Designing a minibinder against the UPF0311 protein F2911_11055

The target is F2911_11055, a UPF0311 family protein from an Actinomycetes bacterium, and the sequence used may be just one domain of it. The site is mostly β-sheet, with an edge strand beside a patch of hydrophobic and charged side chains. All structures and binding changes here come from computation, not from experiment.

Target sequence: MPPSIDSEEPAVTEIEFTPLFVVEFQTSPQVVGDVPMGYFRRAGIIASGTFTGERLSGTVMPGGGDWLRKGPDGVTHLDVRAILRTESGDGIYMTYTGRLKTSSEVAERLLRREAVSTNEMYFRTAVAFETAAPDLLWLNDIVAFGMGHSTPTGPRYEIFELL

Starting binder, 68 residues: SGESFEERIERAKANFDRTGIYRLSYDPADLDDGLSEEERRRRMAEEMDRIILILAEHFREVLERRRQ

Predicted complex (target, then binder):
Amino acid sequence: MPPSIDSEEPAVTEIEFTPLFVVEFQTSPQVVGDVPMGYFRRAGIIASGTFTGERLSGTVMPGGGDWLRKGPDGVTHLDVRAILRTESGDGIYMTYTGRLKTSSEVAERLLRREAVSTNEMYFRTAVAFETAAPDLLWLNDIVAFGMGHSTPTGPRYEIFELL
Amino acid sequence: SGESFEERIERAKANFDRTGIYRLSYDPADLDDGLSEEERRRRMAEEMDRIILILAEHFREVLERRRQ
């Protein structure tokens, strides 16, 4: 066996990612409230939506939701399940977790459905997919992430495949 | 010194325009800036987050231009 090569030199770190799509959800809130466990519980029920990308596009099916909770530190923990339907009729199960952090002032504006710019919040998600569509089986094997934004009718995300 | 913040963004956009892939690199040698280890880590994490957010906006803008 050859001797080991000494590689103590620092290595350049590279991250590659490519867009999958932009998705926009139309949601309505269903409030549970401040529970004794110490957080606020709410569901964001998905009524509809669209997703648009170079490799896949289509609509968001009703019935999914975000079973979010907000802790005493003001951070929202997302927990989402959604069904996407491609233009060709194929189903995709999309699931993600995430973090939404804002100041108290920005949080109040979000509750009032007022415009909040992306740089006023930290809104990031970790995303996974499942599908049986033969042309999309690669979705089952990727790690994805999303950059979140607030709109008056629901969240919008740019979704990327991590390479 | 190394590549500026703006130069990194433009290089990532150019690579995407050519290949459809955003690539971000971090060279530890570019960190000889006199900062403490802790402050350097904080600055780098914040810079990477800002760059990815800018690139996400770029992607959205590309999609909008193509639909027009």

The binder's strand pairs with the target's edge through backbone hydrogen bonds, from binder Y22, L24 and Y26 to target F17, I15 and T13, respectively. Its second helix lies across target F17, P19, V22, M147 and F160, with the target's R124, R156 and E158 alongside. Every mutation is in the binder, and each variant is built on and compared with the parent, the best design so far.

1. S25A+M48A+I52F+F59L. S25 rests against target E14 and M48 grazes target I15, while I52 sits on target F17 and M147, and F59 on target P19, F21, V22 and E158. The predicted affinity falls far below the parent's. No reliable pose emerges, so there are no new contacts to inspect. Resizing two hydrophobic interface residues at once may spoil the helix's fit.

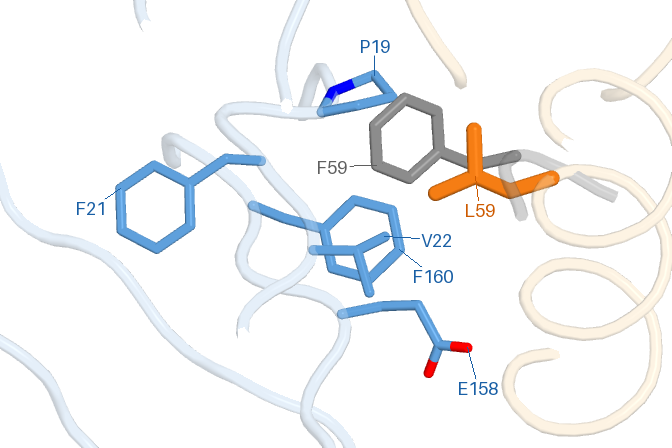
F59L beside target P19, F21, V22, E158 and F160, with the old side chain in gray, the new one in orange and target residues in blue. Dashes in these pictures mark polar contacts in a single prediction; the text counts only contacts that most of the models share.

2. Y22F+R23Y+F59Y+L63F. Besides pairing with the edge strand, Y22 packs against target F17, P19 and F160. R23 touches target E16, F59 covers the patch around target P19, and L63 meets target V22. With these mutations, the binder is expected to do far worse than the parent. Again the complex cannot be placed with confidence. Even swaps between phenylalanine and tyrosine can matter in tight packing, but no single culprit can be picked out.

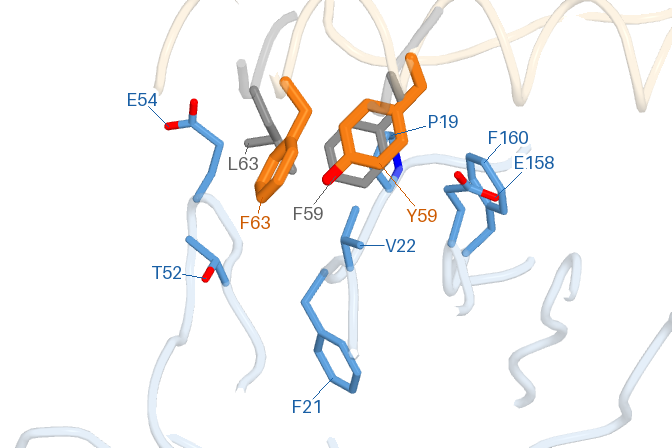
F59Y and L63F near target P19, F21, V22, T52 and E54.

3. R23H+R67N. R23 lies against target E16, and R67 has no lasting contact. The prediction points to little change in affinity, and the parent stays. H23 touches target E14 and hydrogen-bonds to E16, N67 brushes target T52, and binder Y26 loses its packing on target T13. Histidine seems a reasonable substitute for arginine beside these glutamates.

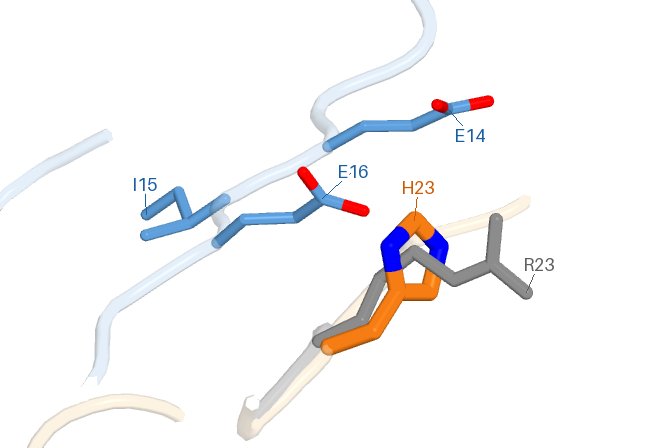
R23H with target E14, I15 and E16.

4. R41D+R60Y. R41 makes no steady contact with the target. R60 forms a salt bridge with target E158 but also lies close to the positive target R156. Modelled binding improves, and this variant becomes the parent. Y60 packs against target V22, R156 and E158, and binder R23 gains a salt bridge to target E14. Tyrosine probably relieves the repulsion while covering more surface, although D41, still away from the interface, could contribute indirectly.

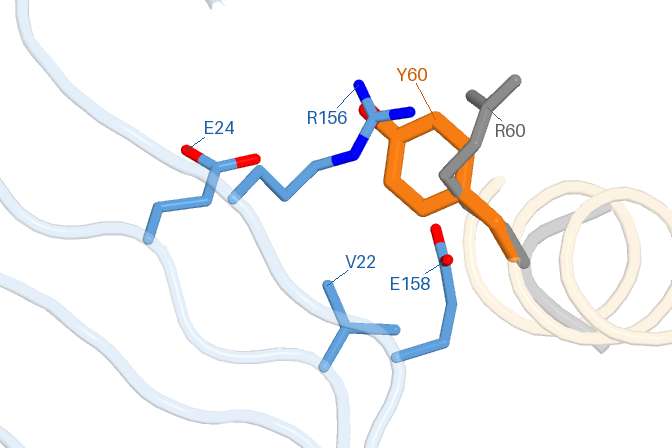
R60Y among target V22, E24, R156 and E158.

5. Y22K+L63Y. Y22 lies on target F17, P19 and F160, and L63 on target V22. The computed affinity trails the parent's by a wide margin. The pose becomes uncertain. A lysine would be expensive to bury on that hydrophobic surface, and the bulkier Y63 may add to the cost.

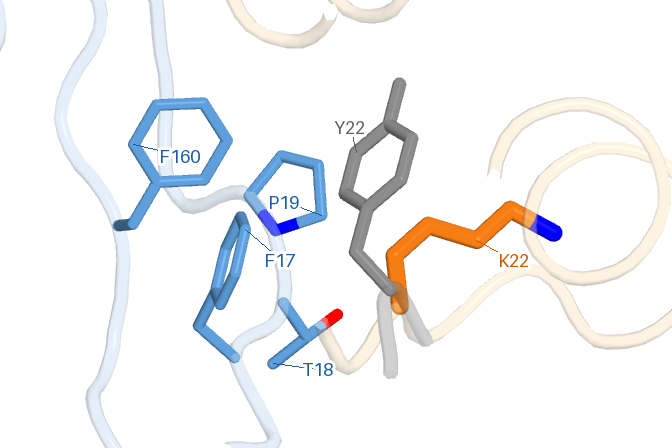
Y22K laid onto the earlier design's pose, with target F17, T18, P19 and F160.

6. F16M+Y26Q+F59V+L63H. F16 touches target P19, Y26 pairs with target T13, F59 spans target P19, F21, V22, E158 and F160, and L63 meets target V22. So mutated, the binder is predicted to underperform the parent. M16 keeps its contact, Q26 adds packing on target T13 and I15, and H63 also reaches target T52. V59, however, loses target F21 and V22, so the shorter side chain is the likeliest of the four causes.

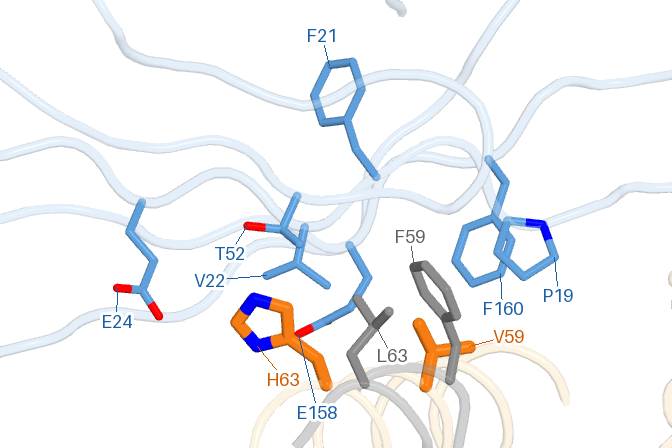
F59V and L63H near target P19, F21, V22, T52 and F160.

7. Y22I+R67S. Y22 covers target F17, P19 and F160, and in this parent R67 hydrogen-bonds to target T52. The calculation signals a large loss of affinity. It finds no convincing binding mode. Since R67N was tolerated, suspicion falls on position 22, where hydrophobicity alone may not replace tyrosine's shape and hydroxyl.

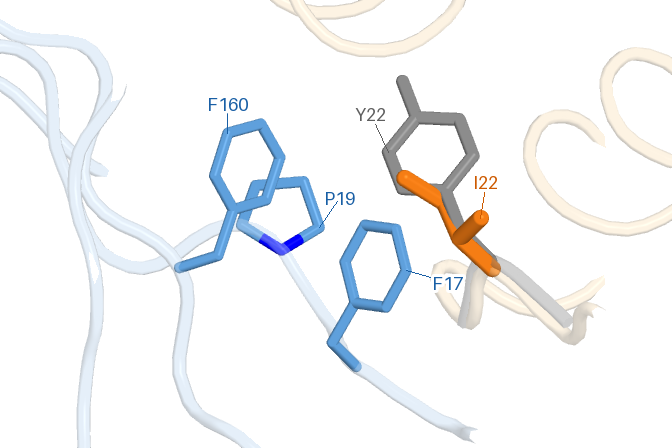
Y22I beside target F17, P19 and F160.

8. L24I+Y26L. L24 pairs with target I15 and packs against F17, while Y26 pairs with target T13. In the presence of both mutations, predicted binding is stronger, and the variant is the new parent. Both backbone pairings persist, and I24 now packs on target I15 as well as F17. A β-branched residue suits a strand and may firm up the pairing, though the share due to L26 is unknown.

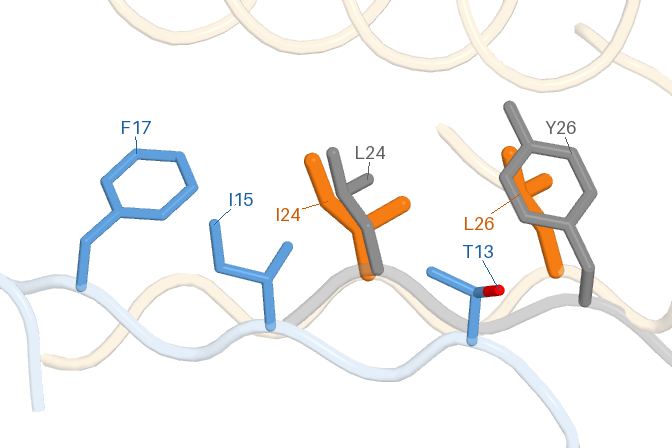
L24I and Y26L along target T13, I15 and F17.

9. S25T+D32P+M48L+L53P. S25 skims target V12, T13 and E14, and D32 sits in a loop with no steady contact. M48 touches target T13 and I15, and L53 touches target T118 and M147. The expected affinity exceeds the parent's, so all four mutations carry forward. T25 and P32 add no contacts, L48 keeps only target I15, and P53 only target M147, so contacts do not explain the gain. Threonine may favor the strand and P32 may stiffen the loop, but a helical proline such as P53 is normally a liability.

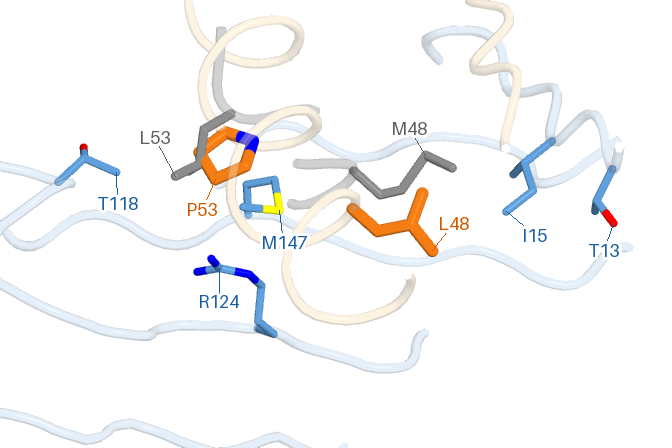
L53P and M48L with target T13, I15, T118, R124 and M147.

10. L26E+Y60F. L26 pairs with target T13, and Y60 rests on target V22, R156 and E158. With this pair in place, the binder is modelled as much weaker than the parent. Yet both positions keep the same contacts. Tyrosine's hydroxyl may matter beside the charged pair, or glutamate may sit poorly in the strand; the contacts cannot tell us which.

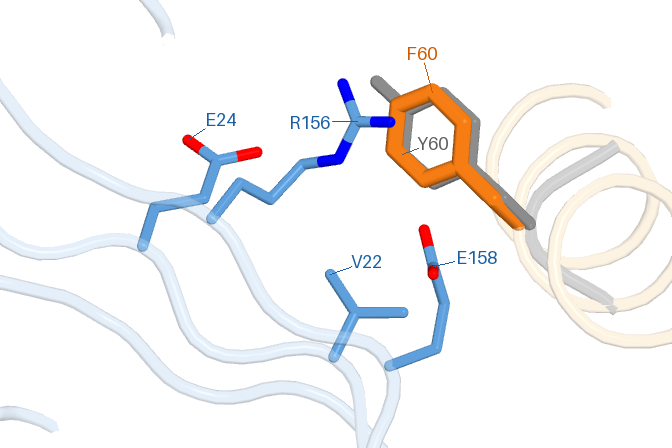
Y60F with target V22, E24, R156 and E158.

11. I21L+L48M+I52R+L63R. I21 touches target E16 and L163, L48 target I15, and L63 target V22, while I52 nestles against target F17, F145 and M147. Here the prediction warns of a steep drop in affinity. No dependable pose remains. R52 is the natural suspect, since it would push a long, charged side chain into a hydrophobic cluster.

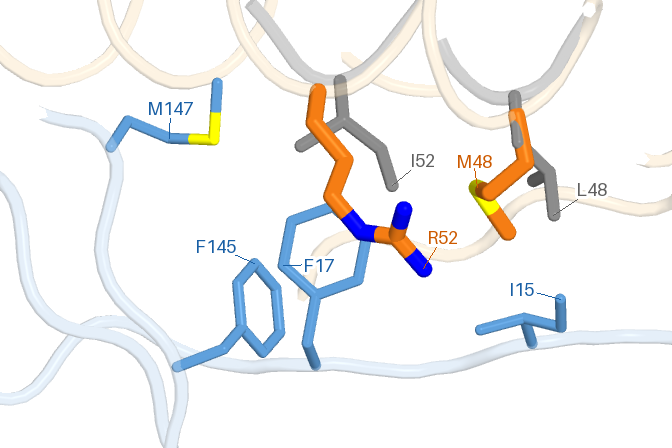
I52R and L48M laid onto the earlier design's pose, near target I15, F17, F145 and M147.

12. E7A+I9V. Both residues belong to the first helix and have no steady target contact. Computed binding is essentially unaffected, and the parent is kept. The new side chains also stay clear of the target. Binder R23 loses its salt bridge to target E14, which suggests that this bridge is dispensable.

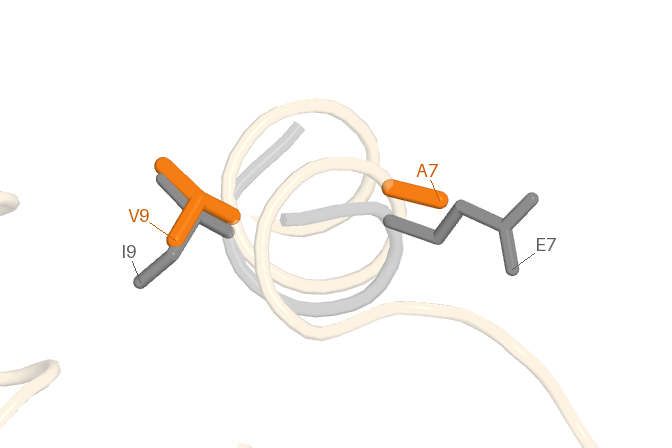
E7A and I9V, with no target residue close enough to be drawn.

13. D27Q+R67M. D27, just past the strand, touches target V12, and R67 barely reaches target T52. The predicted affinity is lower than the parent's. Q27 and M67 keep those contacts, while binder L26 gains packing on target T13 and I15 and binder P28 loses target P10. The loop may have shifted, but the contacts give no clear reason for the loss.

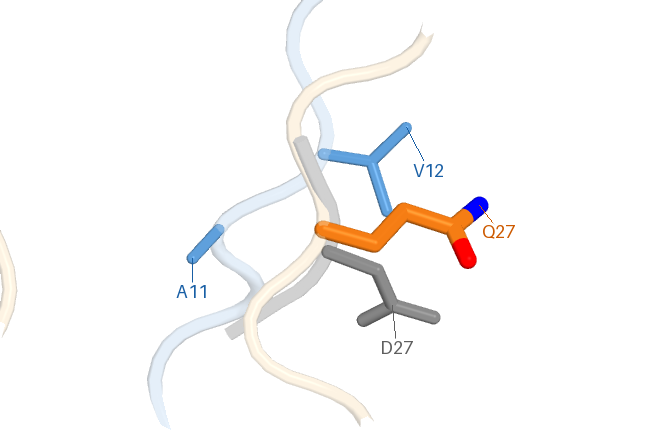
D27Q beside target A11 and V12.

14. A56D+Y60E. A56 sits against target M147, E158 and F160, and Y60 against target V22, R156 and E158. Carrying both acids, the binder is expected to roughly match the parent, which stays. D56 hydrogen-bonds to target H149 and E60 forms a salt bridge with target R156, but both lie near the negative target E158. Binder Y22 also loses target P19, and binder F59 loses target F21 and V22. The polar gains and these costs seem to cancel.

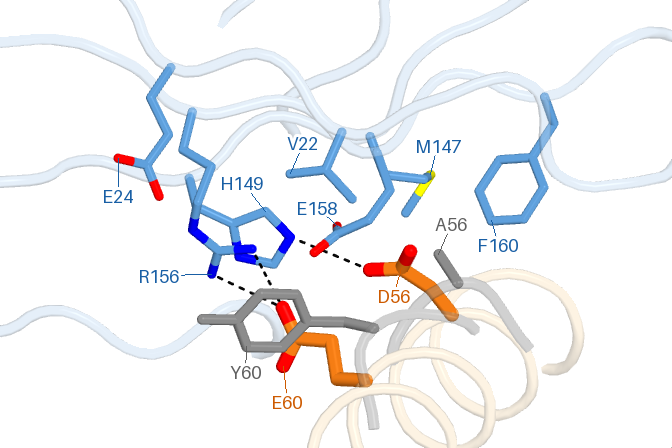
A56D and Y60E among target M147, H149, R156, E158 and F160.

15. A56L+R67I. A56 fits against target M147, E158 and F160, and R67 grazes target T52. The model indicates a major loss of affinity. I67 has no steady contact, whereas L56 reaches target F17, R124, F145, M147 and F160, and binder Y60 picks up target H149. Meanwhile binder Y22 loses target P19 and F160, and binder D49 loses its salt bridge to target R124. Leucine probably wedges into the hydrophobic cluster and displaces its neighbors, whereas the smaller aspartate found a polar partner.

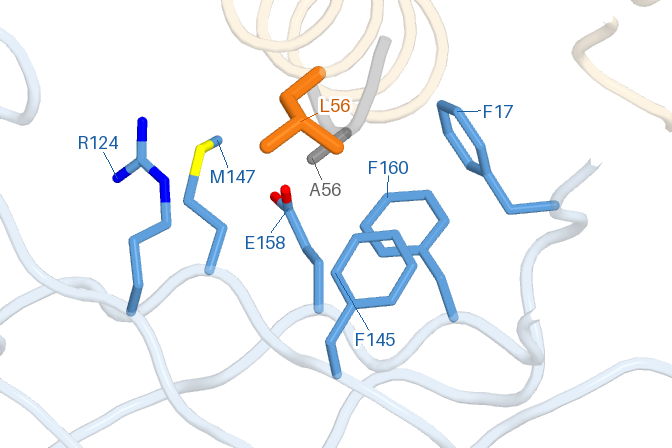
A56L with target F17, R124, F145, M147 and F160.

16. T25I+L63Q. T25 lightly touches target V12, T13 and E14, and L63 packs on target V22. Predicted binding is about the same, so the parent is retained. I25 remains peripheral, and Q63 leaves target V22 to pack on target T52 and hydrogen-bond to its backbone. One modest contact seems to replace another.

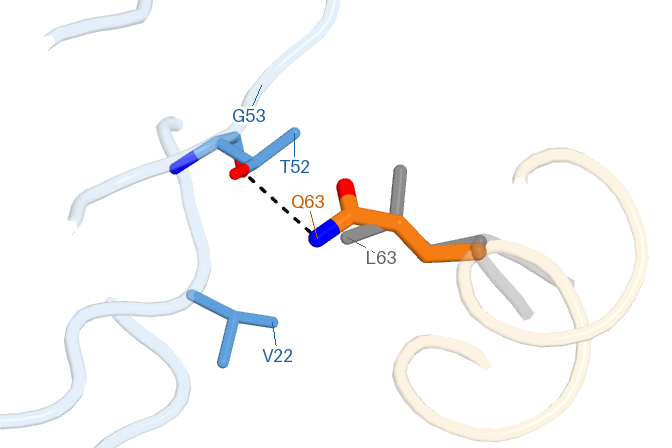
L63Q near target V22, T52 and G53.

17. L26M+Y60K. L26 pairs with target T13, and Y60 covers target V22, R156 and E158. The modelled affinity is far below the parent's. M26 keeps the pairing and adds packing on target T13. K60 loses all of tyrosine's packing and puts a positive charge near target R156, without the bridge to target E158 that arginine had, which probably accounts for much of the loss.

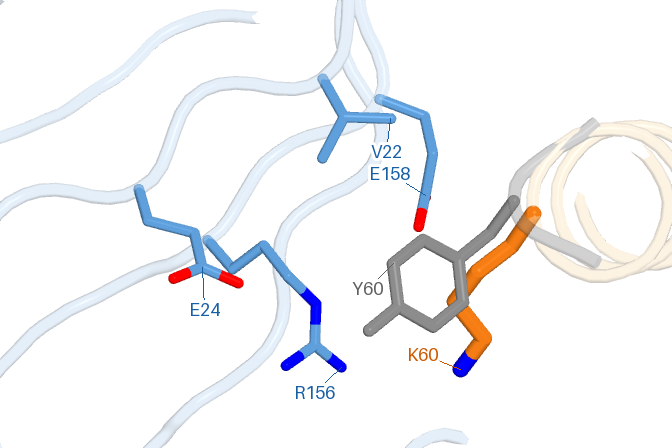
Y60K with target V22, E24, R156 and E158.

The best design is variant 9, which carries L24I+S25T+Y26L+D32P+R41D+M48L+L53P+R60Y. It is predicted to bind far better than the start, with a confidently modelled interface.

Final binder: SGESFEERIERAKANFDRTGIYRITLDPADLPDGLSEEERDRRMAEELDRIIPILAEHFYEVLERRRQ

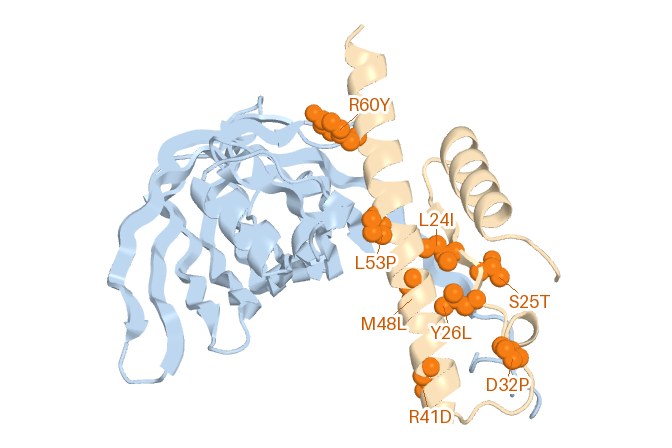
The final complex, with the target in pale blue, the binder in pale orange and side chains that differ from the start as orange spheres.

The predictions favor a binder that pairs its strand with target T13, I15 and F17 and lays a helix over the neighboring hydrophobic patch. On the strand, they favor tyrosine at binder position 22, isoleucine at 24 and leucine at 26. On the helix, they favor isoleucine at 52 against target F17, F145 and M147, a small residue at 56, and phenylalanine at 59 across target P19, F21 and V22, with binder D49 bridging to target R124. Every variant altering binder Y22, I52 or F59 is predicted to bind worse, though none changes that residue alone.

At binder position 60, facing target R156 and E158, tyrosine is favored, and glutamate does about as well when paired with D56. Binder positions 23, 25 and 63 allow some variation. The predictions argue against charges at 22 or 52, a bulky residue at 56, a shortened side chain at 59, and a positive charge beside target R156.